Minibinder design against bacterial ribosome-binding factor A

The target is bacterial ribosome-binding factor A.

Target sequence: MAARPMHANPDLAGIWEKPRRRPARVADTIKTEIALLLLRKIKDPRLTQVTITNVSVTDDLAMARVFYSVYEDAAAEEAGQGLLKATGFIRSHLAHVLSMRHVPKLLFLYDESLRRQADMERLFHEIEQEDGSKTD

Starting minibinder: SGYRFIMLYQLRPGEAARIADRVRELALERIREKGYRYNVEVEAKGDALIIRIRSLVPDSSEEAYRRALRFVEEIDEIVENLLEELRAAAQ

The predicted pose of the binder on its target:
């Protein structure tokens, strides 16, 4: 049985460089915390459709690339502008959660092809919030 | 149809306006040199830099996706290099 894992494919690994452990943990935290802020705290109506689909962080922790999707593609730019307007609030929250004096700068990226994946990610997140009855 | 991306940066005061034309010029030059089939628009809106990328071919293959992401990375490198130059000159 000699199935070679997909992650051995250098094409995907070369685009954004595979993250080290700490940048990966920071990226995971950023993804989770932005998603929670969108759900619980941010009231901007431009952001009601937004799903954070992926985050990658540079090795020096200076930049976080935040991929987002929206349910209706026509709303993508308006949502992006809402994310930009919320940047200060988001970075302030991340500084607190990550105990970092200098949080990564945020680049927001809309990728139209990730809409279907984002719909499934949002559904799983909603299911986890209901299973979050453990917070009850 | 083909792939579409929007890149959005929140920059320091005045930076987006200072680099947007050069970002566009270098992106277009890269497209011409490599024979890429993308449309690129670059807009400075206040402190935001917005870059819109659309594939001009209806190729939805995984290979086309990887090429498109590589182009997004090339644009990000252009932006970061120009910001580095701009910020170093402000010393």
């Amino acid at each position: 049985m000699a199935a070679r894992p997909m992650h051995a494919n250098p094409d995907l690994a070369g685009i954004w460089e595979k993250p080290r452990r700490r940048p990966a943990r920071v990226a995971d935290t950023i993804k989770t915390e932005i998603a929670l802020l969108l759900l619980r705290k941010i009231k901007d109506p431009r952001l009601t459709q937004v799903t954070i689909t992926n985050v990658s962080v540079t090795d020096d922790l200076a930049m976080a690339r935040v991929f987002y999707s929206v349910y209706e593609d026509a709303a993508a730019e308006e949502a992006g502008q809402g994310l930009l307007k919320a940047t200060g609030f988001i970075r302030s929250h991340l500084a607190h959660v990550l105990s970092m004096r200098h949080v990564p700068k945020l680049l927001f990226l809309y990728d139209e092809s990730l809409r279907r994946q984002a719909d499934m990610e949002r559904l799983f997140h909603e299911i986890e919030q209901e299973d979050g009855s453990k917070t009850d | 149809s083909g792939y579409r991306f929007i890149m959005l940066y929140q920059l320091r005061p005045g930076e987006a306006a200072r680099i947007a034309d050069r970002v566009r010029e270098l992106a277009l030059e890269r497209i011409r040199e490599k024979g890429y089939r993308y449309n690129v628009e670059v807009e400075a809106k206040g402190d935001a830099l917005i870059i819109r990328i659309r594939s001009l071919v209806p190729d939805s293959s995984e290979e086309a996706y990887r090429r498109a992401l590589r182009f997004v990375e090339e644009i990000d490198e252009i932006v970061e290099n120009l910001l580095e130059e701009l910020r170093a000159a402000a010393q």

All structures and binding outcomes here are computed predictions, not measurements.

Round 1. Against the starting design, p.Phe5Asn likely loses on binding. Phe5, in the binder's first strand, rests against target Asp111. Asparagine forms a hydrogen bond to that aspartate instead, while binder Tyr65 loses its own bond to it and touches target Leu114. The new polar contact apparently does not repay the loss of the ring and the tyrosine's bond. The starting sequence remains the working design.

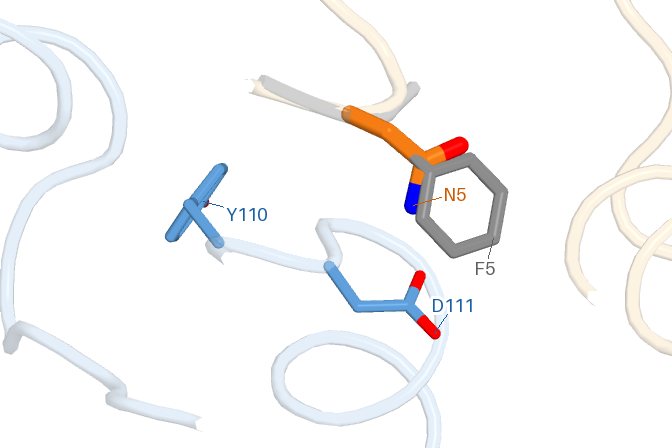
Close-up of p.Phe5Asn beside target Tyr110 and Asp111, with the old side chain gray, the new one orange and target residues blue. The close-ups each come from a single predicted structure, whose polar contacts are dashed; the text goes by what most predictions agree on, which may be fewer bonds.

Round 2. Given p.Leu8Phe and p.Glu73Lys, the variant is expected to surpass the working design in binding the target. Phe8 keeps leucine's contacts with target Tyr68, Gly80, Leu84 and Phe108, including the backbone hydrogen bond to Phe108. Its larger ring may fill this mostly nonpolar site better. Binder position 73, in the second helix, has no lasting contact before or after, and binder Glu43 no longer sits near the like-charged target Glu77. Neither replacement is tested alone, and both are carried forward.

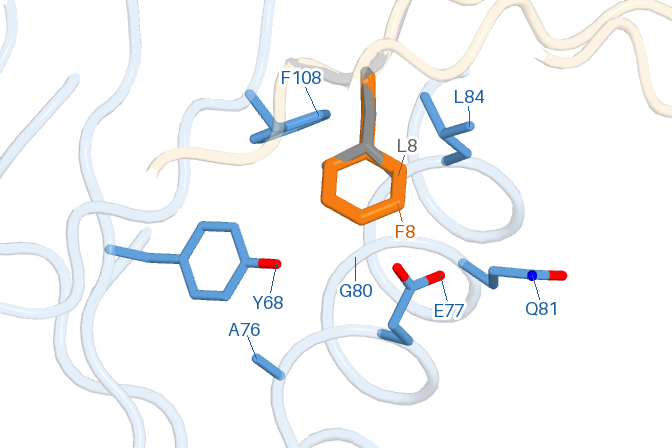
Close-up of p.Leu8Phe with target Tyr68, Gly80, Leu84 and Phe108.

Round 3. Upon p.Tyr65Leu, the complex is predicted to form less readily. Tyr65, in the binder's second helix, lies against target Asp111 and hydrogen-bonds to it. Leucine has no hydroxyl and meets target Arg115 and Leu123 instead. Binder Phe5 and Glu62 gain contacts, including a salt bridge from Glu62 to target Arg122, but these seem not to make up for the tyrosine. Tyr65 stays.

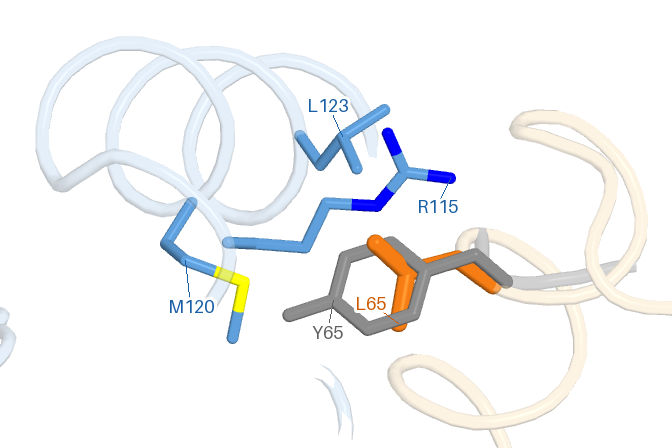
Close-up of p.Tyr65Leu with target Arg115, Met120 and Leu123, the old binder overlaid on the new pose.

Round 4. It would seem that p.Phe5Asp with p.Tyr9Trp leaves predicted affinity far lower. Asp5 puts a negative charge beside target Asp111, while Trp9, further along the strand, touches target Leu107 as tyrosine does. Binder Tyr3 and Arg4 lose side-chain contacts with target Ser113 and Glu112, respectively. Repulsion may loosen this end of the strand, though the tryptophan could also contribute. Both replacements are dropped.

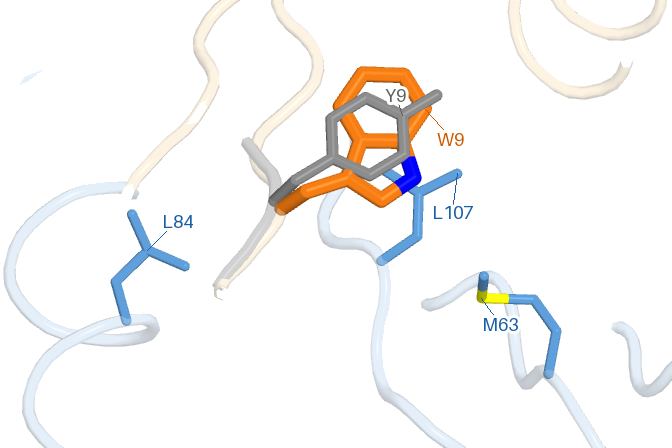
Close-up of p.Tyr9Trp with target Met63, Leu84 and Leu107.

Round 5. Against the working design, p.Phe8Met with p.Glu62Met likely loses on binding. Met8 keeps the backbone bond to target Phe108 but no longer nestles against that residue, suggesting that a flexible chain fills the site less well than a ring. Binder position 62, in the second helix, has no consistent contact in either form. The two effects cannot be separated, and neither replacement is kept.

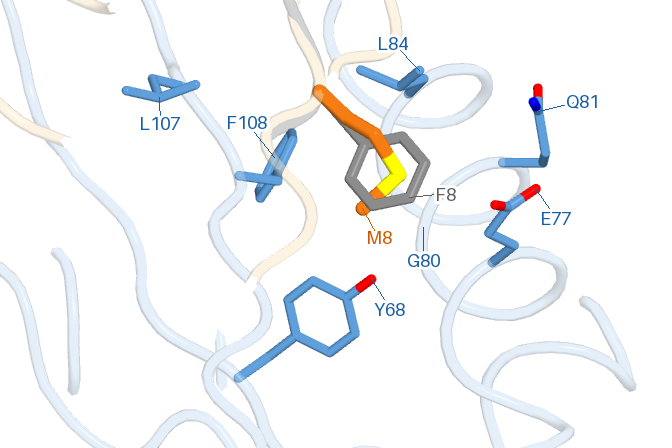
Close-up of p.Phe8Met with target Tyr68, Gly80, Leu84 and Phe108.

Round 6. Given p.Tyr9Ile, the variant is expected to fall short of the working design in binding. Both side chains touch target Leu107, but with isoleucine, binder Met7 loses its own contact with Leu107, while binder Phe5 reaches target Leu109. The shorter, branched side chain may support the packing around Leu107 less well. Tyr9 is retained.

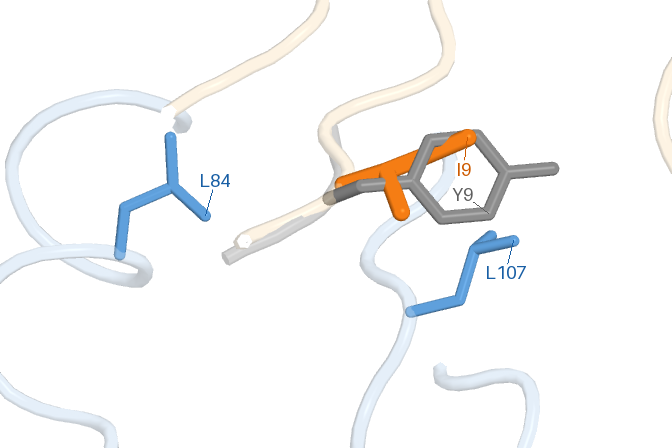
Close-up of p.Tyr9Ile with target Leu84 and Leu107.

Round 7. Upon p.Tyr3Leu and p.Arg4Tyr, the modelled complex forms about as readily as before. At the start of the binder's first strand, Leu3 only grazes target Ser113, which Tyr3 rests against. Tyr4 gives up arginine's salt bridge to target Glu112, but keeps the backbone bond and lies against both Glu112 and Tyr110. Added aromatic contact may offset the losses. The working design is unchanged.

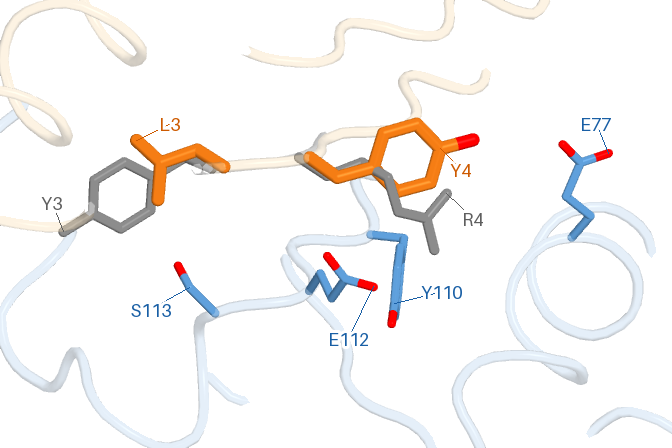
Close-up of p.Arg4Tyr and p.Tyr3Leu with target Tyr110, Glu112 and Ser113, the old binder overlaid on the new pose.

Round 8. It would seem that p.Phe8Met with p.Arg66Tyr leaves computed affinity lower. Met8 touches target Glu77, Gly80 and Leu84 but loses side-chain contact with Tyr68 and Phe108. Binder position 66, in the second helix, stays without a stable contact. As in round 5, methionine comes with a second replacement, but the repeated decline points toward the missing ring. Both are discarded.

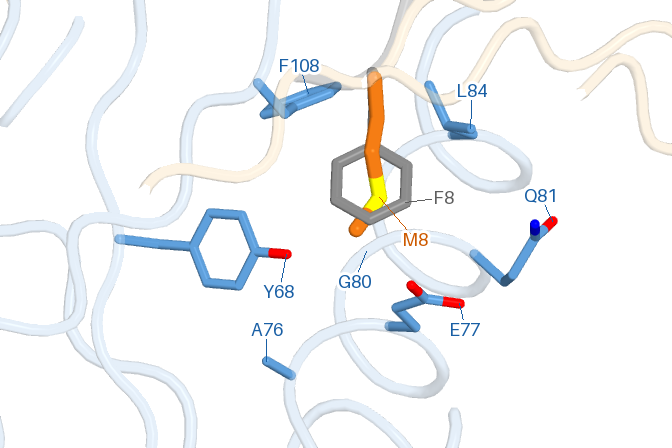
Close-up of p.Phe8Met with target Tyr68, Glu77, Gly80, Leu84 and Phe108.

Round 9. Against the working design, p.Phe8Gly likely loses on binding. Glycine preserves the backbone bond to target Phe108 but gives up all of the ring's packing, and a new contact between binder Ile6 and target Ala76 does not compensate. This lone replacement suggests that the side chain matters beyond the strand pairing, although glycine may also make the strand floppier. Phe8 stays.

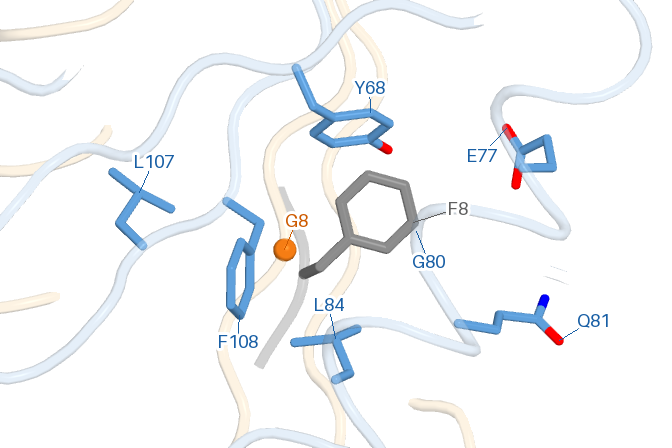
Close-up of p.Phe8Gly with target Tyr68, Gly80, Leu84 and Phe108.

Round 10. Given p.Tyr3Lys and p.Arg66Val, the variant is expected to bind better than the working design. Lys3 lies against target Glu112 where tyrosine meets Ser113, and Val66 gains a nonpolar contact with target Leu123. Binder Arg4 shifts its salt bridge from target Glu112 to Asp73, also bonding to the backbone of Asp73. Positive charge plausibly suits this acidic patch, but either replacement could account for the gain. Both join the working design.

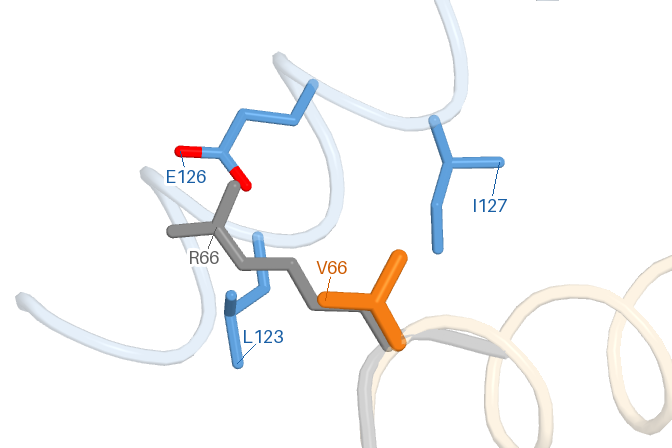
Close-up of p.Arg66Val with target Leu123, Glu126 and Ile127, the old binder overlaid on the new pose.

Round 11. Upon p.Leu69Phe and p.Glu80Asp, the complex is predicted to form much less readily. Both lie in the binder's second helix. Leu69 now touches target Met120, Leu123 and Ile127, whereas phenylalanine meets Phe67, Met120 and Phe124. The shorter Asp80 hardly reaches target Met63, which glutamate lies against. The bulkier ring may disturb the fit, but these contacts do not clearly explain so large a drop. Neither is adopted.

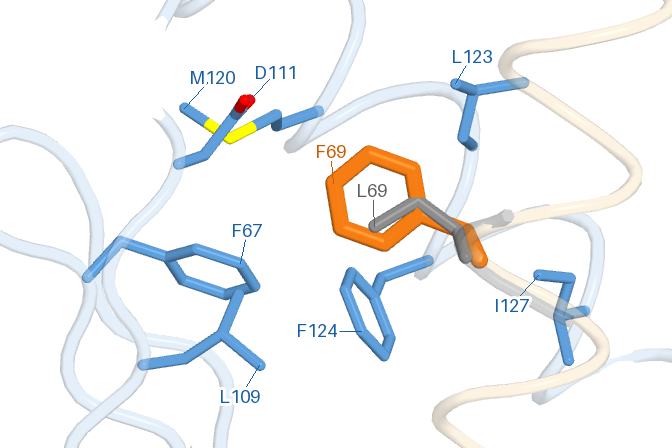
Close-up of p.Leu69Phe with target Phe67, Met120, Leu123, Phe124 and Ile127.

Round 12. It would seem that p.Glu62Gly with p.Arg70Phe leaves predicted affinity much lower. In the working design, binder Glu62 forms a salt bridge with target Arg122 and touches Leu123, and binder Arg70 pairs with target Glu130. Neither new residue holds a contact. The lost charge pairs may be responsible, and glycine could also destabilize the binder's second helix. Both replacements are set aside.

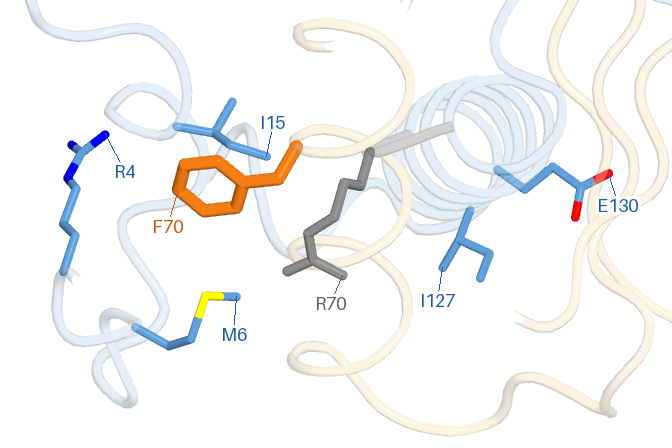
Close-up of p.Arg70Phe with target residues including Ile127 and Glu130.

Round 13. Against the working design, p.Arg4Leu with p.Arg52Lys likely loses heavily on binding. Leu4 keeps the backbone bonds to target Glu112 and touches Tyr110, but cannot make arginine's links to target Asp73. Lys52, in the binder's third strand, retains the salt bridge to target Glu77 but loses the close packing there. Binder Arg4 has no Asp73 contact to lose in round 7, which may explain the difference, though Lys52 could share the blame. Both arginines stay.

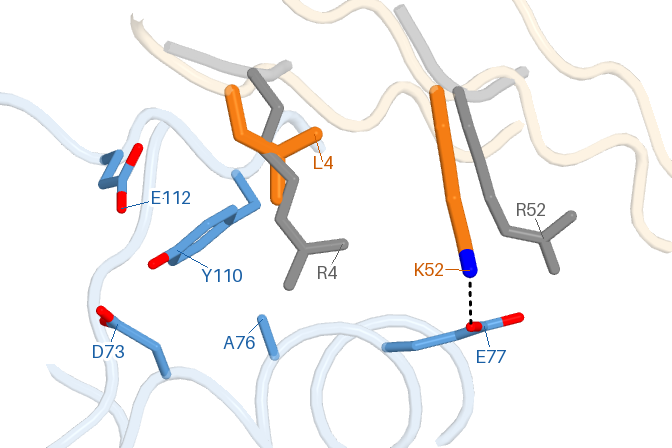
Close-up of p.Arg4Leu and p.Arg52Lys with target Asp73, Glu77, Tyr110 and Glu112.

Round 14. Given p.Tyr65Ile and p.Lys73Tyr, the variant is expected to bind less well than the working design. Ile65 loses the hydrogen bond to target Asp111 and sits against Ser113, Leu114 and Leu123. Binder Tyr73 trades lysine's salt bridge with target Asp131 for a hydrogen bond to Glu128 and contact with Arg65, Phe124 and Ile127. The result echoes round 3, though it does not isolate binder position 65. Neither is carried forward.

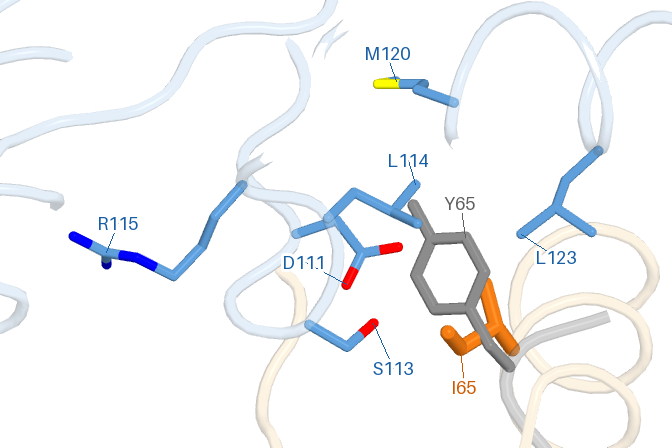
Close-up of p.Tyr65Ile with target Asp111, Ser113, Leu114 and Leu123.

Round 15. Upon p.Phe8Arg, the modelled complex forms far less readily. Arginine gains a salt bridge and a hydrogen bond to target Glu77, but loses side-chain contact with Tyr68 and Phe108. Binder Arg4 also loses its salt bridge to target Asp73. A charged group in this largely nonpolar site probably costs more than its new bonds return. Phe8 is kept.

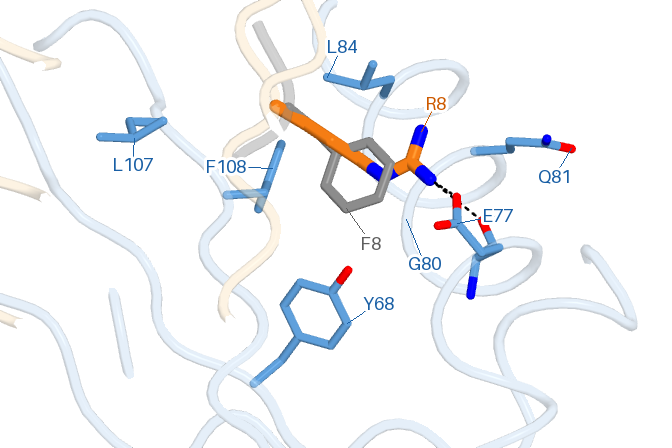
Close-up of p.Phe8Arg with target Tyr68, Glu77, Leu84 and Phe108.

Round 16. It would seem that p.Gln10Pro leaves predicted affinity higher. Gln10, toward the end of the binder's first strand, only brushes target Leu84 and Thr87. Proline settles against both and against Leu106. Binder Ala48 also reaches Leu84, while binder Lys45 loses its hydrogen bond to target Gln81. The compact, nonpolar ring likely suits this patch and may stiffen the backbone. Pro10 enters the working design.

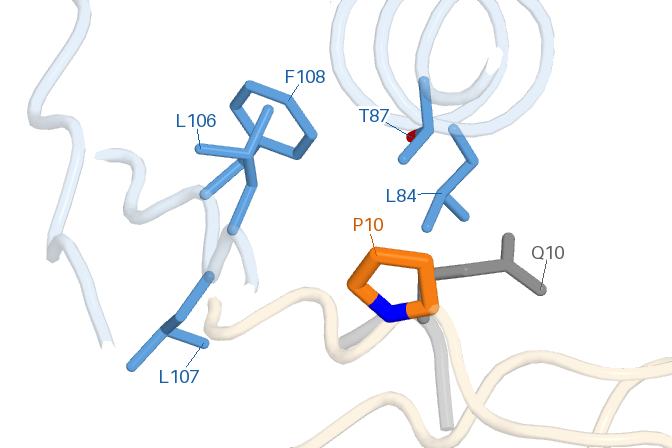
Close-up of p.Gln10Pro with target Leu84, Thr87 and Leu106.

Round 17. Against the working design, p.Leu69Glu likely loses on binding by a wide margin. Binder Leu69 now rests against target Phe67, and glutamate makes no lasting contact in its place. Binder Arg4 also loses its packing against target Glu112. A carboxylate is presumably a poor partner for this aromatic surface. Leu69 remains.

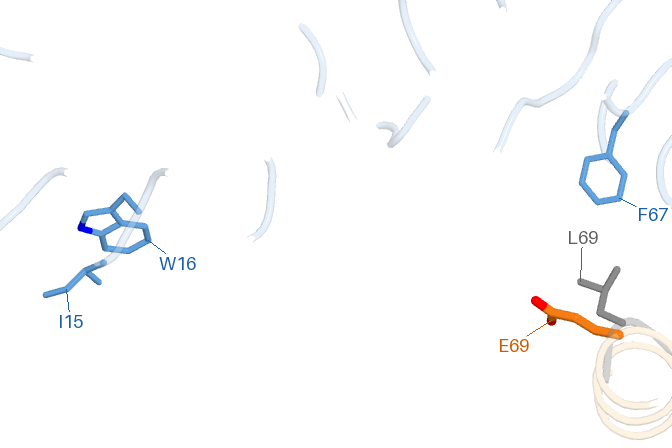
Close-up of p.Leu69Glu with target Ile15, Trp16 and Phe67.

Round 18. Given p.Lys45Arg, the variant is expected to roughly equal the working design in binding. Either long, positive side chain reaches from the binder's second strand to lie against target Gln81, so the unchanged outcome fits the unchanged contact. Lys45 is retained.

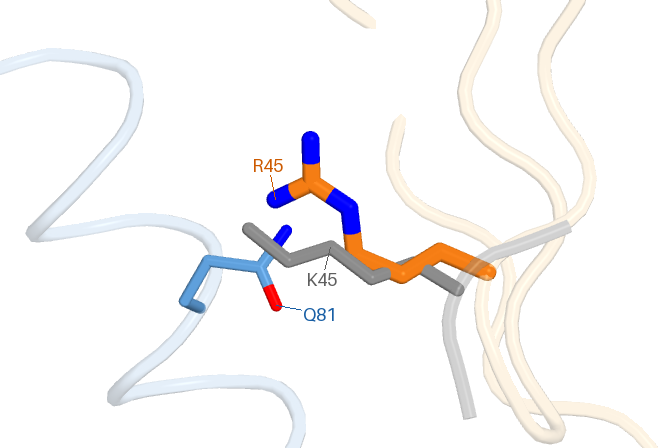
Close-up of p.Lys45Arg with target Gln81.

The best design overall is the one from round 16, carrying p.Tyr3Lys, p.Leu8Phe, p.Gln10Pro, p.Arg66Val and p.Glu73Lys. It is predicted to bind far better than the starting design, with a confidently modelled interface.

Final minibinder: SGKRFIMFYPLRPGEAARIADRVRELALERIREKGYRYNVEVEAKGDALIIRIRSLVPDSSEEAYVRALRFVKEIDEIVENLLEELRAAAQ

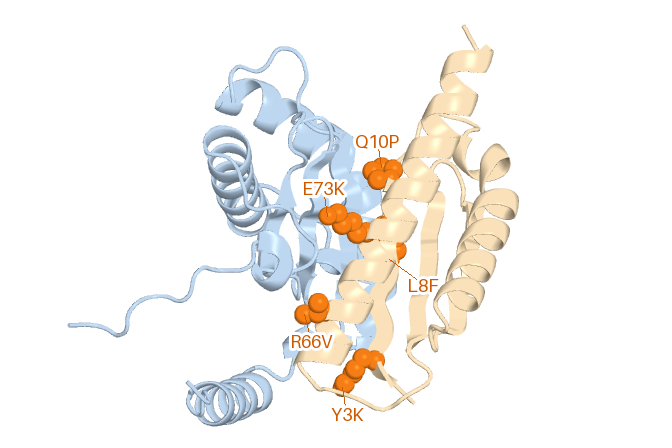
The whole final complex, with the target pale blue, the binder pale orange and side chains that differ from the start as orange spheres.

The predictions favor a binder whose first strand pairs with the target, through backbone bonds from binder positions 4, 6 and 8 to target Glu112, Tyr110 and Phe108. They favor an aromatic ring at binder position 8, facing target Tyr68, Gly80, Leu84 and Phe108, and proline at position 10 against target Leu84, Thr87 and Leu106. On the strand's other face, binder Phe5 and Tyr9 fare better than the alternatives tried.

The target's acidic patch of Asp73, Glu77 and Glu112 appears to suit positive side chains at binder positions 3, 4 and 52, though that evidence comes from paired replacements. On the binder's second helix, the predictions favor tyrosine at position 65, bonding to target Asp111, and leucine at position 69 against target Phe67. Helix contacts with the target's C-terminal region vary between models and are a less certain guide.

The predictions disfavor charge at the nonpolar binder positions 8 and 69, a smaller side chain at position 8, and asparagine or aspartate at position 5. They also caution against trading good packing for a new hydrogen bond or salt bridge.